# An antibody Fv against a DUF4286 protein

Target, a DUF4286 domain-containing protein from Xanthomonadales (possibly a single domain of it): MEAIYEVSLEIDLALRDEYRPWLEEHVRQMLALPGFLGAEIHELSEPPPPPGRWRYCVPYRLRDRAALDAYLSEHAARMRADGVARFGDRFSASRRILQLVARY

Starting antibody Fv: VH: QVQLQQPGTELVNPGASLKMSCKTSGYKFTNFRTHWVKQTPGQGLEWIGAIYPADGSTSYSQKFKGKATLTTDTSSSTAYMQLSSLTSEDSAVYYCARGTGDSLDYWGQGTSVTVSS VL: QIVLTQSPSSLAVSVGEKVTLSCKSSQSLYDKDDIEELLAWYQQKSGRSPKLLLHWAKTRASGVPDRFTGSGSGTDFTLTISSVKAEDLAVYYCQQSLNKPYTFGGGTKLEIK

Predicted complex (target, then binder):
């Protein structure tokens, strides 16, 4: 069953113009990895972010949980390091793993 | 190349204050927290606190509140730590280090502080 | 605050031997937001500053040789050196960044016979 690797991002609003093109290329690089089926970049509108902040949500679809576990063990450190090396503490991320249990 | 430069040795009198520097280069100073760590023989490594140069926000270990004060000068990419009311217990090596949120990836060479008793 | 206990306190090994160093935490270091264990390992050679070896328990920092590997989860963590070299003479520290104040273990001194 498909797994969702959901990455929630909060950034300084002043960084938005630099961050967005970087994020788009980062997502394309993620999609080139084994087991990734697709992704979307969403801007959160409700609840609104705190003043001076901006929020994205990037759900990545994986073939199955094993493919996600392989990503986490084999690639995640490198992929996360790219953002940290460029943007340091000017962004924060949180992550959730979702498993499909039913579709209607 | 990421570098954090610290003065090597400070000799100070009891009761004095000492402000030590951590001059950085090779990265965007305002993008990273600067952490401070105390090392003594027998006590090992103790986290003092950190400062985020982008907004000046600080966090301190409770043990060092009132003892240590962290500041920055963003125009010179320099972090500072001031130690107040020095005693022999403050004799230690003090490191500054760059934080990445989950680790300290680059360290200064350390400042050896000796408080004469 | 979170207490980290390292063992052994010291050991001596010959070049080429496998070494296993332990770090035990008083509470779980799992961070649900990063979905990682917030434990780092540092190497400190005599007279020098600490050097980051690993973070997130098992992720090698840039330039760290493959012979250094990390493992463990929750409260129990291990640093393994698969084939010790003379240059590995140092004190090794673990450190948690889950809760402030961030804390370090007491260190393990590795000596080369």
């Amino acid at each position: 069953m498909e797994a969702i690797y959901e990455v929630s991002l909060e950034i300084d609003l002043a960084l938005r113009d630099e961050y967005r093109p970087w994020l788009e290329e980062h997502v394309r690089q993620m999609l080139a990895l084994p087991g990734f089926l697709g992704a979307e970049i969403h801007e959160l509108s409700e609840p609104p972010p705190p003043p001076g902040r901006w929020r994205y949500c990037v759900p990545y679809r994986l073939r199955d949980r094993a493919a996600l576990d392989a990503y986490l063990s084999e690639h995640a450190a490198r992929m996360r390091a790219d953002g940290v090396a460029r943007f340091g503490d000017r962004f924060s991320a949180s992550r959730r793993i979702l498993q499909l249990v039913a579709r209607y | 190349q990421v570098q954090l430069q610290q003065p090597g040795t400070e000799l100070v009198n009891p009761g004095a204050s000492l402000k030590m520097s951590c001059k950085t280069s090779g990265y965007k100073f305002t993008n990273f927290r600067t952490h401070w760590v105390k090392q003594t023989p027998g006590q090992g490594l103790e986290w003092i606190g950190a400062i985020y140069p982008a907004d000046g926000s600080t966090s301190y270990s409770q043990k060092f509140k009132g003892k240590a004060t962290l500041t920055t000068d963003t125009s010179s990419s320099t972090a500072y730590m001031q130690l107040s009311s020095l005693t022999s217990e403050d004799s230690a090596v003090y490191y500054c280090a760059r934080g990445t949120g989950d680790s300290l990836d680059y360290w200064g060479q350390g400042t050896s502080v000796t408080v004469s008793s | 605050q979170i207490v980290l206990t390292q063992s052994p306190s010291s050991l001596a090994v010959s070049v080429g031997e496998k070494v296993t160093l332990s770090c035990k935490s008083s509470q779980s270091l799992y961070d649900k937001d990063d979905i990682e264990e917030l434990l780092a390992w540092y190497q400190q050679k005599s007279g020098r500053s600490p050097k980051l070896l690993l973070h997130w328990a098992k992720t090698r920092a840039s330039g760290v040789p493959d012979r250094f590997t990390g493992s463990g989860s929750g409260t129990d963590f291990t640093l393994t050196i698969s084939s010790v070299k003379a240059e590995d003479l140092a004190v090794y520290y673990c450190q948690q960044s889950l809760n402030k104040p961030y804390t370090f273990g007491g260190g393990t001194k590795l000596e080369i016979k």

The site comprised a helical stretch including Ala77, Arg80 and Val84, a loop from Gly88 to Arg90, and a strand from Ala93 to Ile97. The heavy chain faced mainly the loop, and the light chain the helix and strand. Antibody residues carry the prefix H: or L: and are numbered sequentially along each chain, while unprefixed residues belong to the target.

Nothing was measured: all structures and effects on binding were predicted by a model. Each step made one substitution in the incumbent, the best design up to then, and was compared with it.

## The CDR-H1 and CDR-L1 contacts

The first step, H:Phe32His, replaced a CDR-H1 ring that rested against Gly88. It was computed to be unfavorable. The variant could not be placed reliably, but a smaller, more polar ring may have covered this stretch of backbone less well.

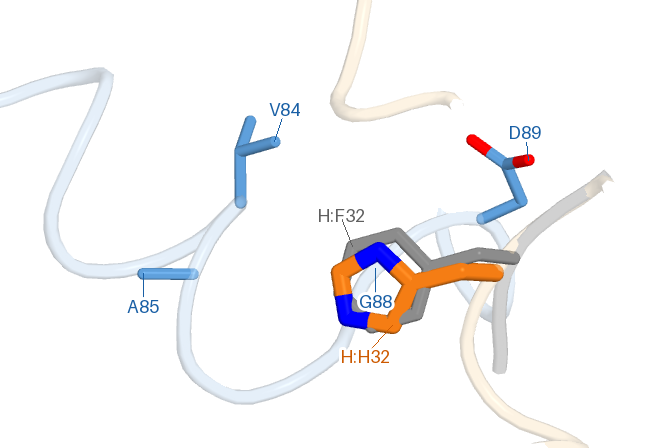
H:Phe32His near Val84, Ala85, Gly88 and Asp89, with the old side chain gray, the new one orange and target residues blue. Here and below, any dashes link polar atoms that lie close in one sampled model; the text counts only contacts that most of the models share.

In CDR-L1, L:Asp34Glu lengthened an acid that formed a salt bridge with Arg95 and a backbone hydrogen bond to Arg80. The computed effect was neutral, and the incumbent stayed. Glutamate kept the hydrogen bond but lost the salt bridge, suggesting that this particular ion pair was dispensable.

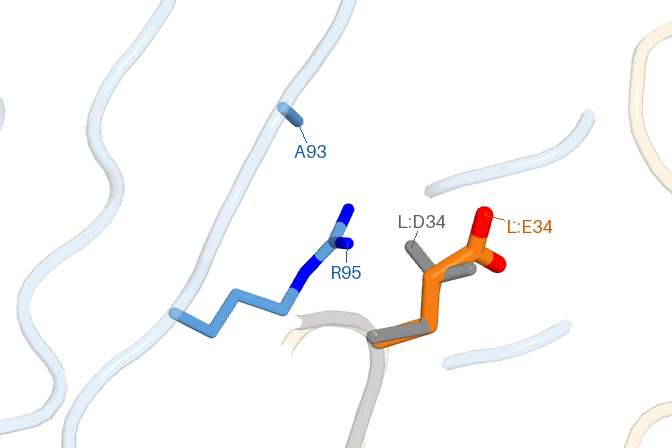
L:Asp34Glu beside Ala93 and Arg95.

H:Arg33Asn changed a residue that engaged Asp89 through packing, a salt bridge and a backbone hydrogen bond. This was computed to be unfavorable, and no dependable binding mode emerged. Short, neutral asparagine presumably lacked the reach and charge to pair with the carboxylate.

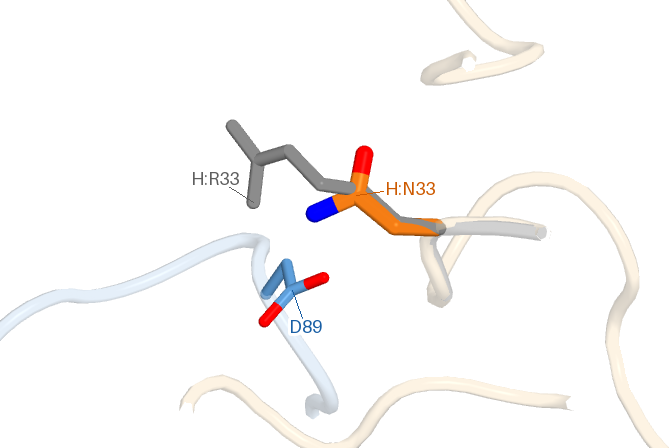
H:Arg33Asn at Asp89, with the designs superposed.

L:Ile35Arg put a positive charge where isoleucine had packed against Arg95 and Ile97. The substitution was computed to be unfavorable. Its contacts remained uncertain, though arginine was probably a poor match for a partly nonpolar patch flanked by the target's own arginines.

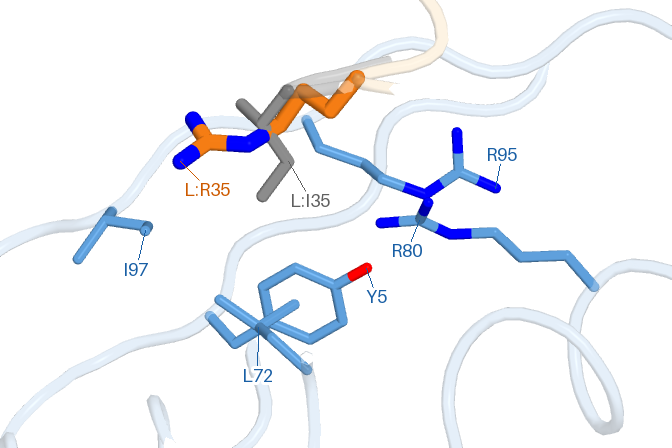
L:Ile35Arg among Tyr5, Leu72, Arg80, Arg95 and Ile97.

## Around Arg90 and Arg95

H:Tyr52Phe removed the hydroxyl from a CDR-H2 ring lying against Asp89. Computed to be favorable, this variant became the incumbent. Phenylalanine packed against Arg90 as well as Asp89, and H:Ala54 also reached Arg90. Losing the hydroxyl may have let the loop settle closer.

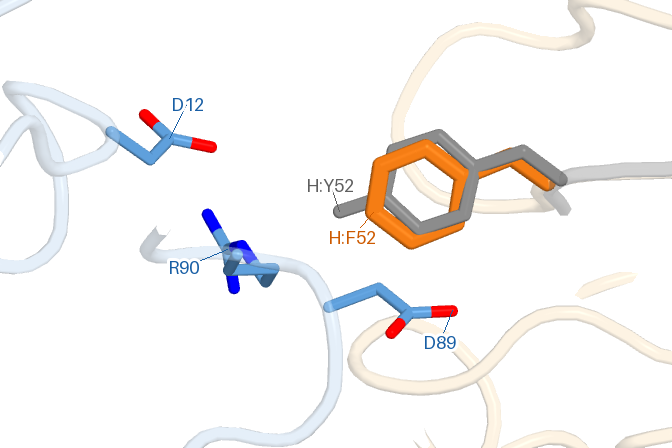
H:Tyr52Phe near Asp12, Asp89 and Arg90.

L:Asp34Leu exchanged the acid paired with Arg95 for a hydrophobic side chain of similar size. The result was computed to be strongly unfavorable, with no trustworthy arrangement of the complex. Since glutamate had been tolerated without the salt bridge, the position seemed to need acidic or polar character more than one exact pairing.

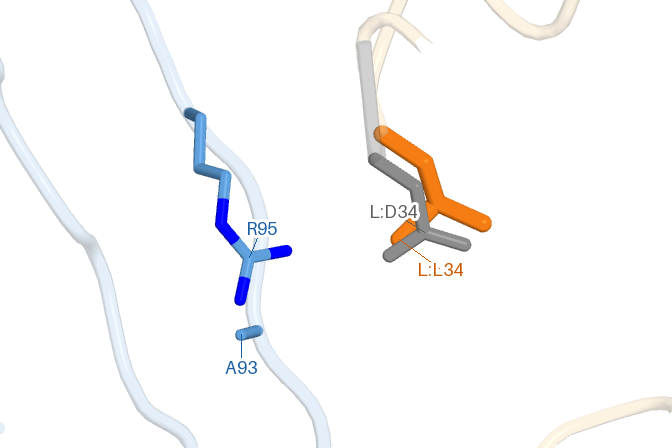
L:Asp34Leu beside Ala93 and Arg95, with the designs superposed.

H:Asn31Asp altered a well-connected residue. The asparagine hydrogen-bonded to Arg90 and the Arg86 backbone, packed against Phe87 and Arg90, and shared a backbone hydrogen bond with Asp89. The change was computed to be strongly unfavorable, and the variant's position was left unresolved. Asparagine can donate a hydrogen bond to a backbone carbonyl, whereas aspartate's side chain cannot. That loss probably outweighed any attraction to Arg90.

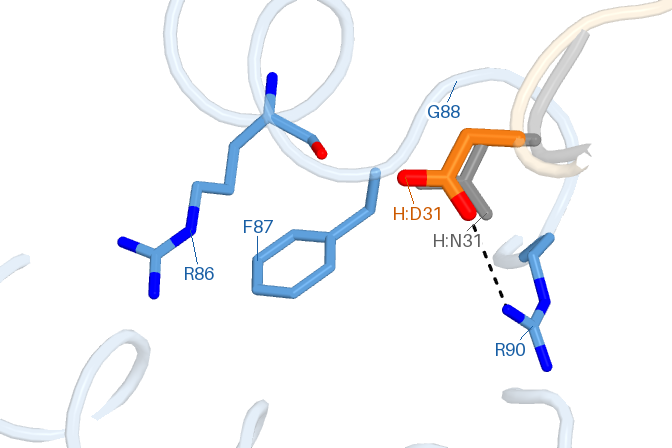
H:Asn31Asp among Arg86, Phe87, Gly88 and Arg90.

## CDR-L1 along the target strand

L:Asp33Trp enlarged a residue that touched Ser94 and made a backbone-to-backbone hydrogen bond with Arg95. It was computed to be unfavorable. Tryptophan retained both interactions, so the contacts did not explain the decline, although its bulk had gained no new partner.

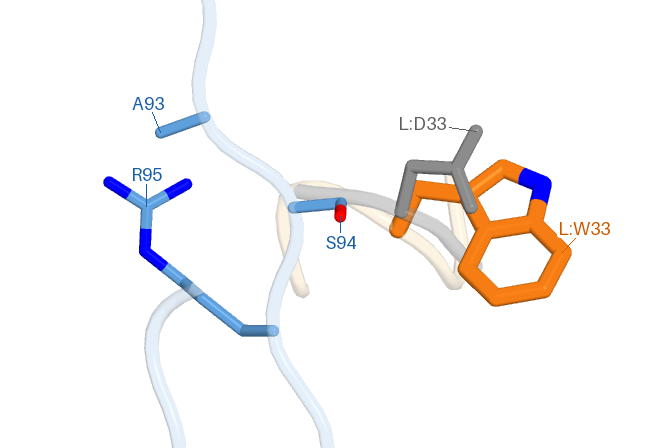
L:Asp33Trp beside Ala93, Ser94 and Arg95.

L:Ile35Val trimmed one carbon from the side chain lying on Arg95 and Ile97. The trimming was computed to be unfavorable. Valine still met Arg95 but no longer reached Ile97, suggesting that the hydrophobic contact needed isoleucine's length.

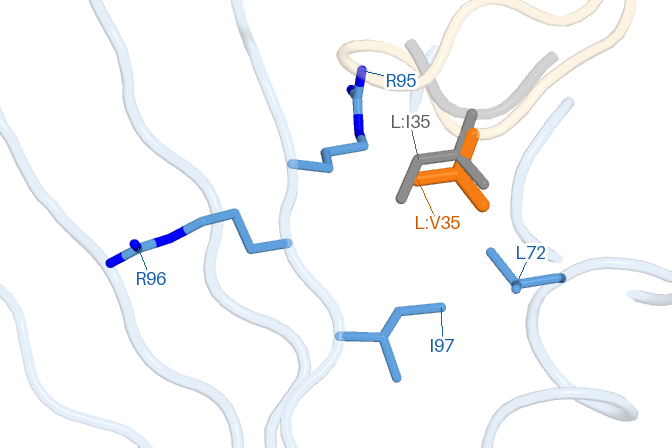
L:Ile35Val near Leu72, Arg95, Arg96 and Ile97.

L:Asp33Gly removed the side chain from the residue that met Ser94 and the Arg95 backbone. This step was computed to be strongly favorable and supplied the new incumbent. Glycine itself only grazed Ser94, Arg95 and Arg96, but its neighbors shifted. L:Asp34 gave up its salt bridge, instead packing against Ser94 and hydrogen-bonding to the Arg95 backbone, while L:Ile35 reached Leu72. Glycine permits backbone angles that both aspartate and tryptophan disfavor, and this freedom probably let the loop fit the strand better.

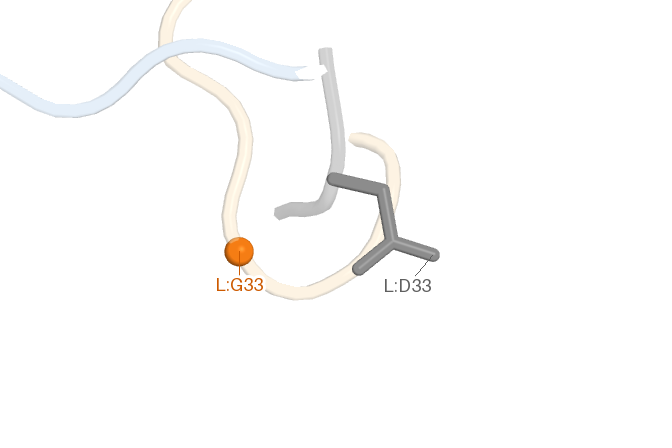
L:Asp33Gly with the designs superposed and no target residue close enough to be drawn.

## CDR-H3 and the flanking loops

H:Gly99Glu added an acidic side chain to a CDR-H3 residue that only brushed Asp89. It was computed to be strongly unfavorable, and the model found no convincing placement. Crowding was a plausible cause, perhaps compounded by repulsion from Asp89.

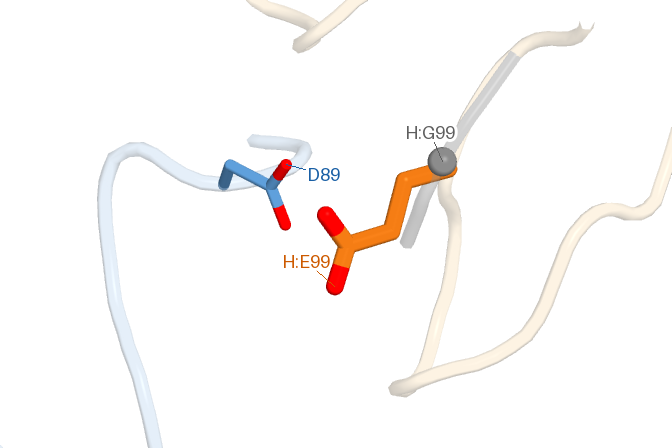
H:Gly99Glu near Asp89, with the designs superposed.

L:Ile35Leu moved the branch point of a residue that by now packed against Leu72, Arg95, Arg96 and Ile97 and shared a backbone hydrogen bond with Arg95. The isomer was computed to be unfavorable. Leucine kept only the packing on Arg95 and Ile97. The loop also reverted toward its earlier arrangement: L:Gly33 bonded to the Arg95 backbone, and L:Asp34 traded its new contacts for the old salt bridge. Taken with valine and arginine, this suggested that shape mattered alongside length and hydrophobicity.

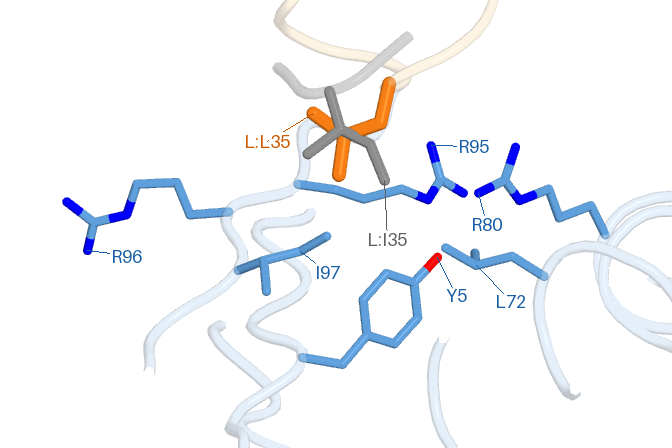
L:Ile35Leu among Tyr5, Leu72, Arg80, Arg95, Arg96 and Ile97.

H:Gly101Met placed a long side chain on a residue whose backbone hydrogen-bonded to Asp89. The outcome was computed to be unfavorable. Methionine preserved that bond and added packing against Phe91 and Ser92, so the contacts alone did not account for the result. Lost backbone freedom was one possibility.

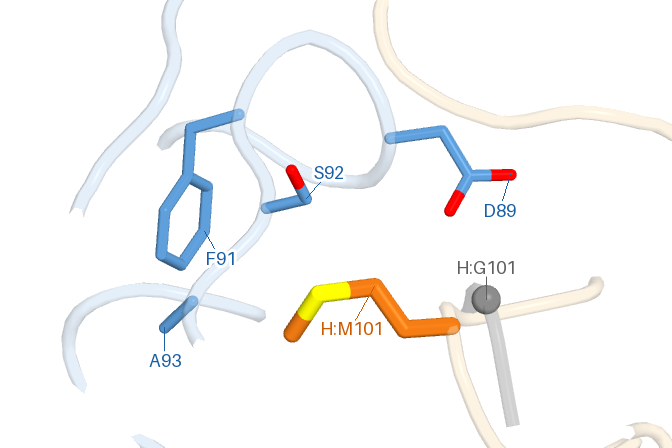
H:Gly101Met near Asp89, Phe91, Ser92 and Ala93.

H:Thr30Ile made a CDR-H1 residue at the fringe of Arg90 more hydrophobic. It was computed to be neutral and was not kept. Isoleucine remained just as peripheral, and although H:Lys28 no longer lay near the like-charged Arg90, no net benefit appeared.

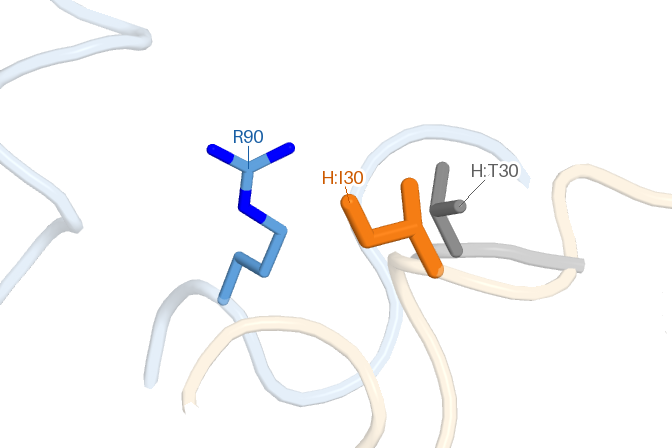
H:Thr30Ile near Arg90.

H:Gly99Val introduced a branched, uncharged side chain at the glycine skirting Asp89. The computed effect was strongly unfavorable. Valine still made only marginal contact with Asp89. Because acidic and nonpolar replacements both fared badly, the likelier constraint was space or backbone geometry rather than charge alone.

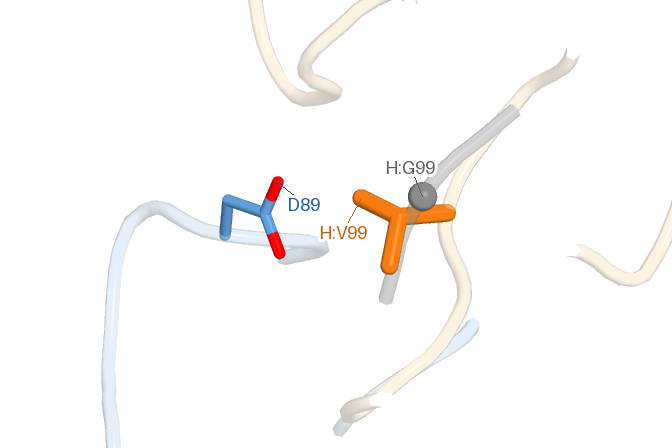
H:Gly99Val near Asp89.

H:Phe32Thr replaced the ring, which in the incumbent covered Ala85 and Gly88, with a small polar group. This was computed to be strongly unfavorable. Threonine lost that packing and only skimmed Gly88 and Asp89. Together with histidine, it pointed to a need for a large nonpolar surface here.

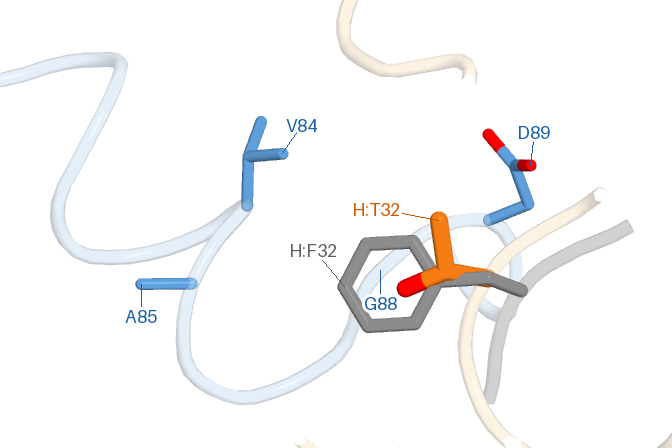
H:Phe32Thr near Val84, Ala85, Gly88 and Asp89.

## The interface as a whole

The best design carried H:Tyr52Phe and L:Asp33Gly. It was computed to be far more favorable than the start, with moderate confidence in the modelled interface.

Its sequence: VH: QVQLQQPGTELVNPGASLKMSCKTSGYKFTNFRTHWVKQTPGQGLEWIGAIFPADGSTSYSQKFKGKATLTTDTSSSTAYMQLSSLTSEDSAVYYCARGTGDSLDYWGQGTSVTVSS VL: QIVLTQSPSSLAVSVGEKVTLSCKSSQSLYDKGDIEELLAWYQQKSGRSPKLLLHWAKTRASGVPDRFTGSGSGTDFTLTISSVKAEDLAVYYCQQSLNKPYTFGGGTKLEIK

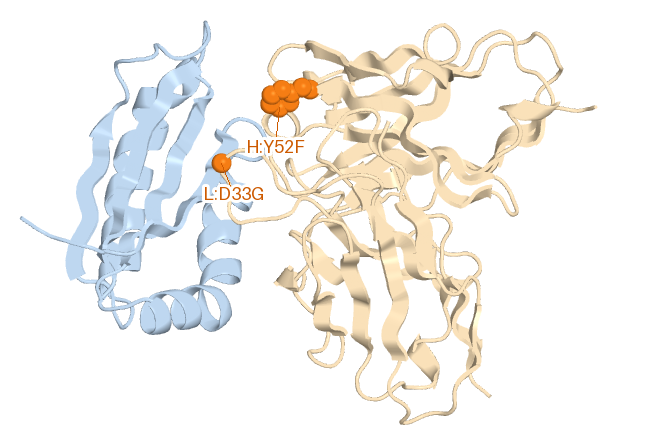
The whole complex, with the target pale blue, the antibody pale orange and side chains that differ from the start as orange spheres.

Around the target loop, the predictions favored a hydrogen-bond donor at H:Asn31, a large nonpolar ring at H:Phe32, a long cation for Asp89 at H:Arg33, and a ring without a hydroxyl at H:Phe52. Along the strand, they favored flexibility at L:Gly33, an acid at L:Asp34, and isoleucine's particular shape at L:Ile35. The helix contacts went untested: L:Glu36 and L:Trp56 met Arg80, L:Thr59 met Ala77, and H:Thr100 met Val84.

The predictions argued against adding side chains at H:Gly99 or H:Gly101, bulk at L:Gly33, an acid at H:Asn31, a hydrophobe at L:Asp34 or a cation at L:Ile35. On this arginine-rich site, they favored close fit and backbone hydrogen bonding over simply adding negative charge.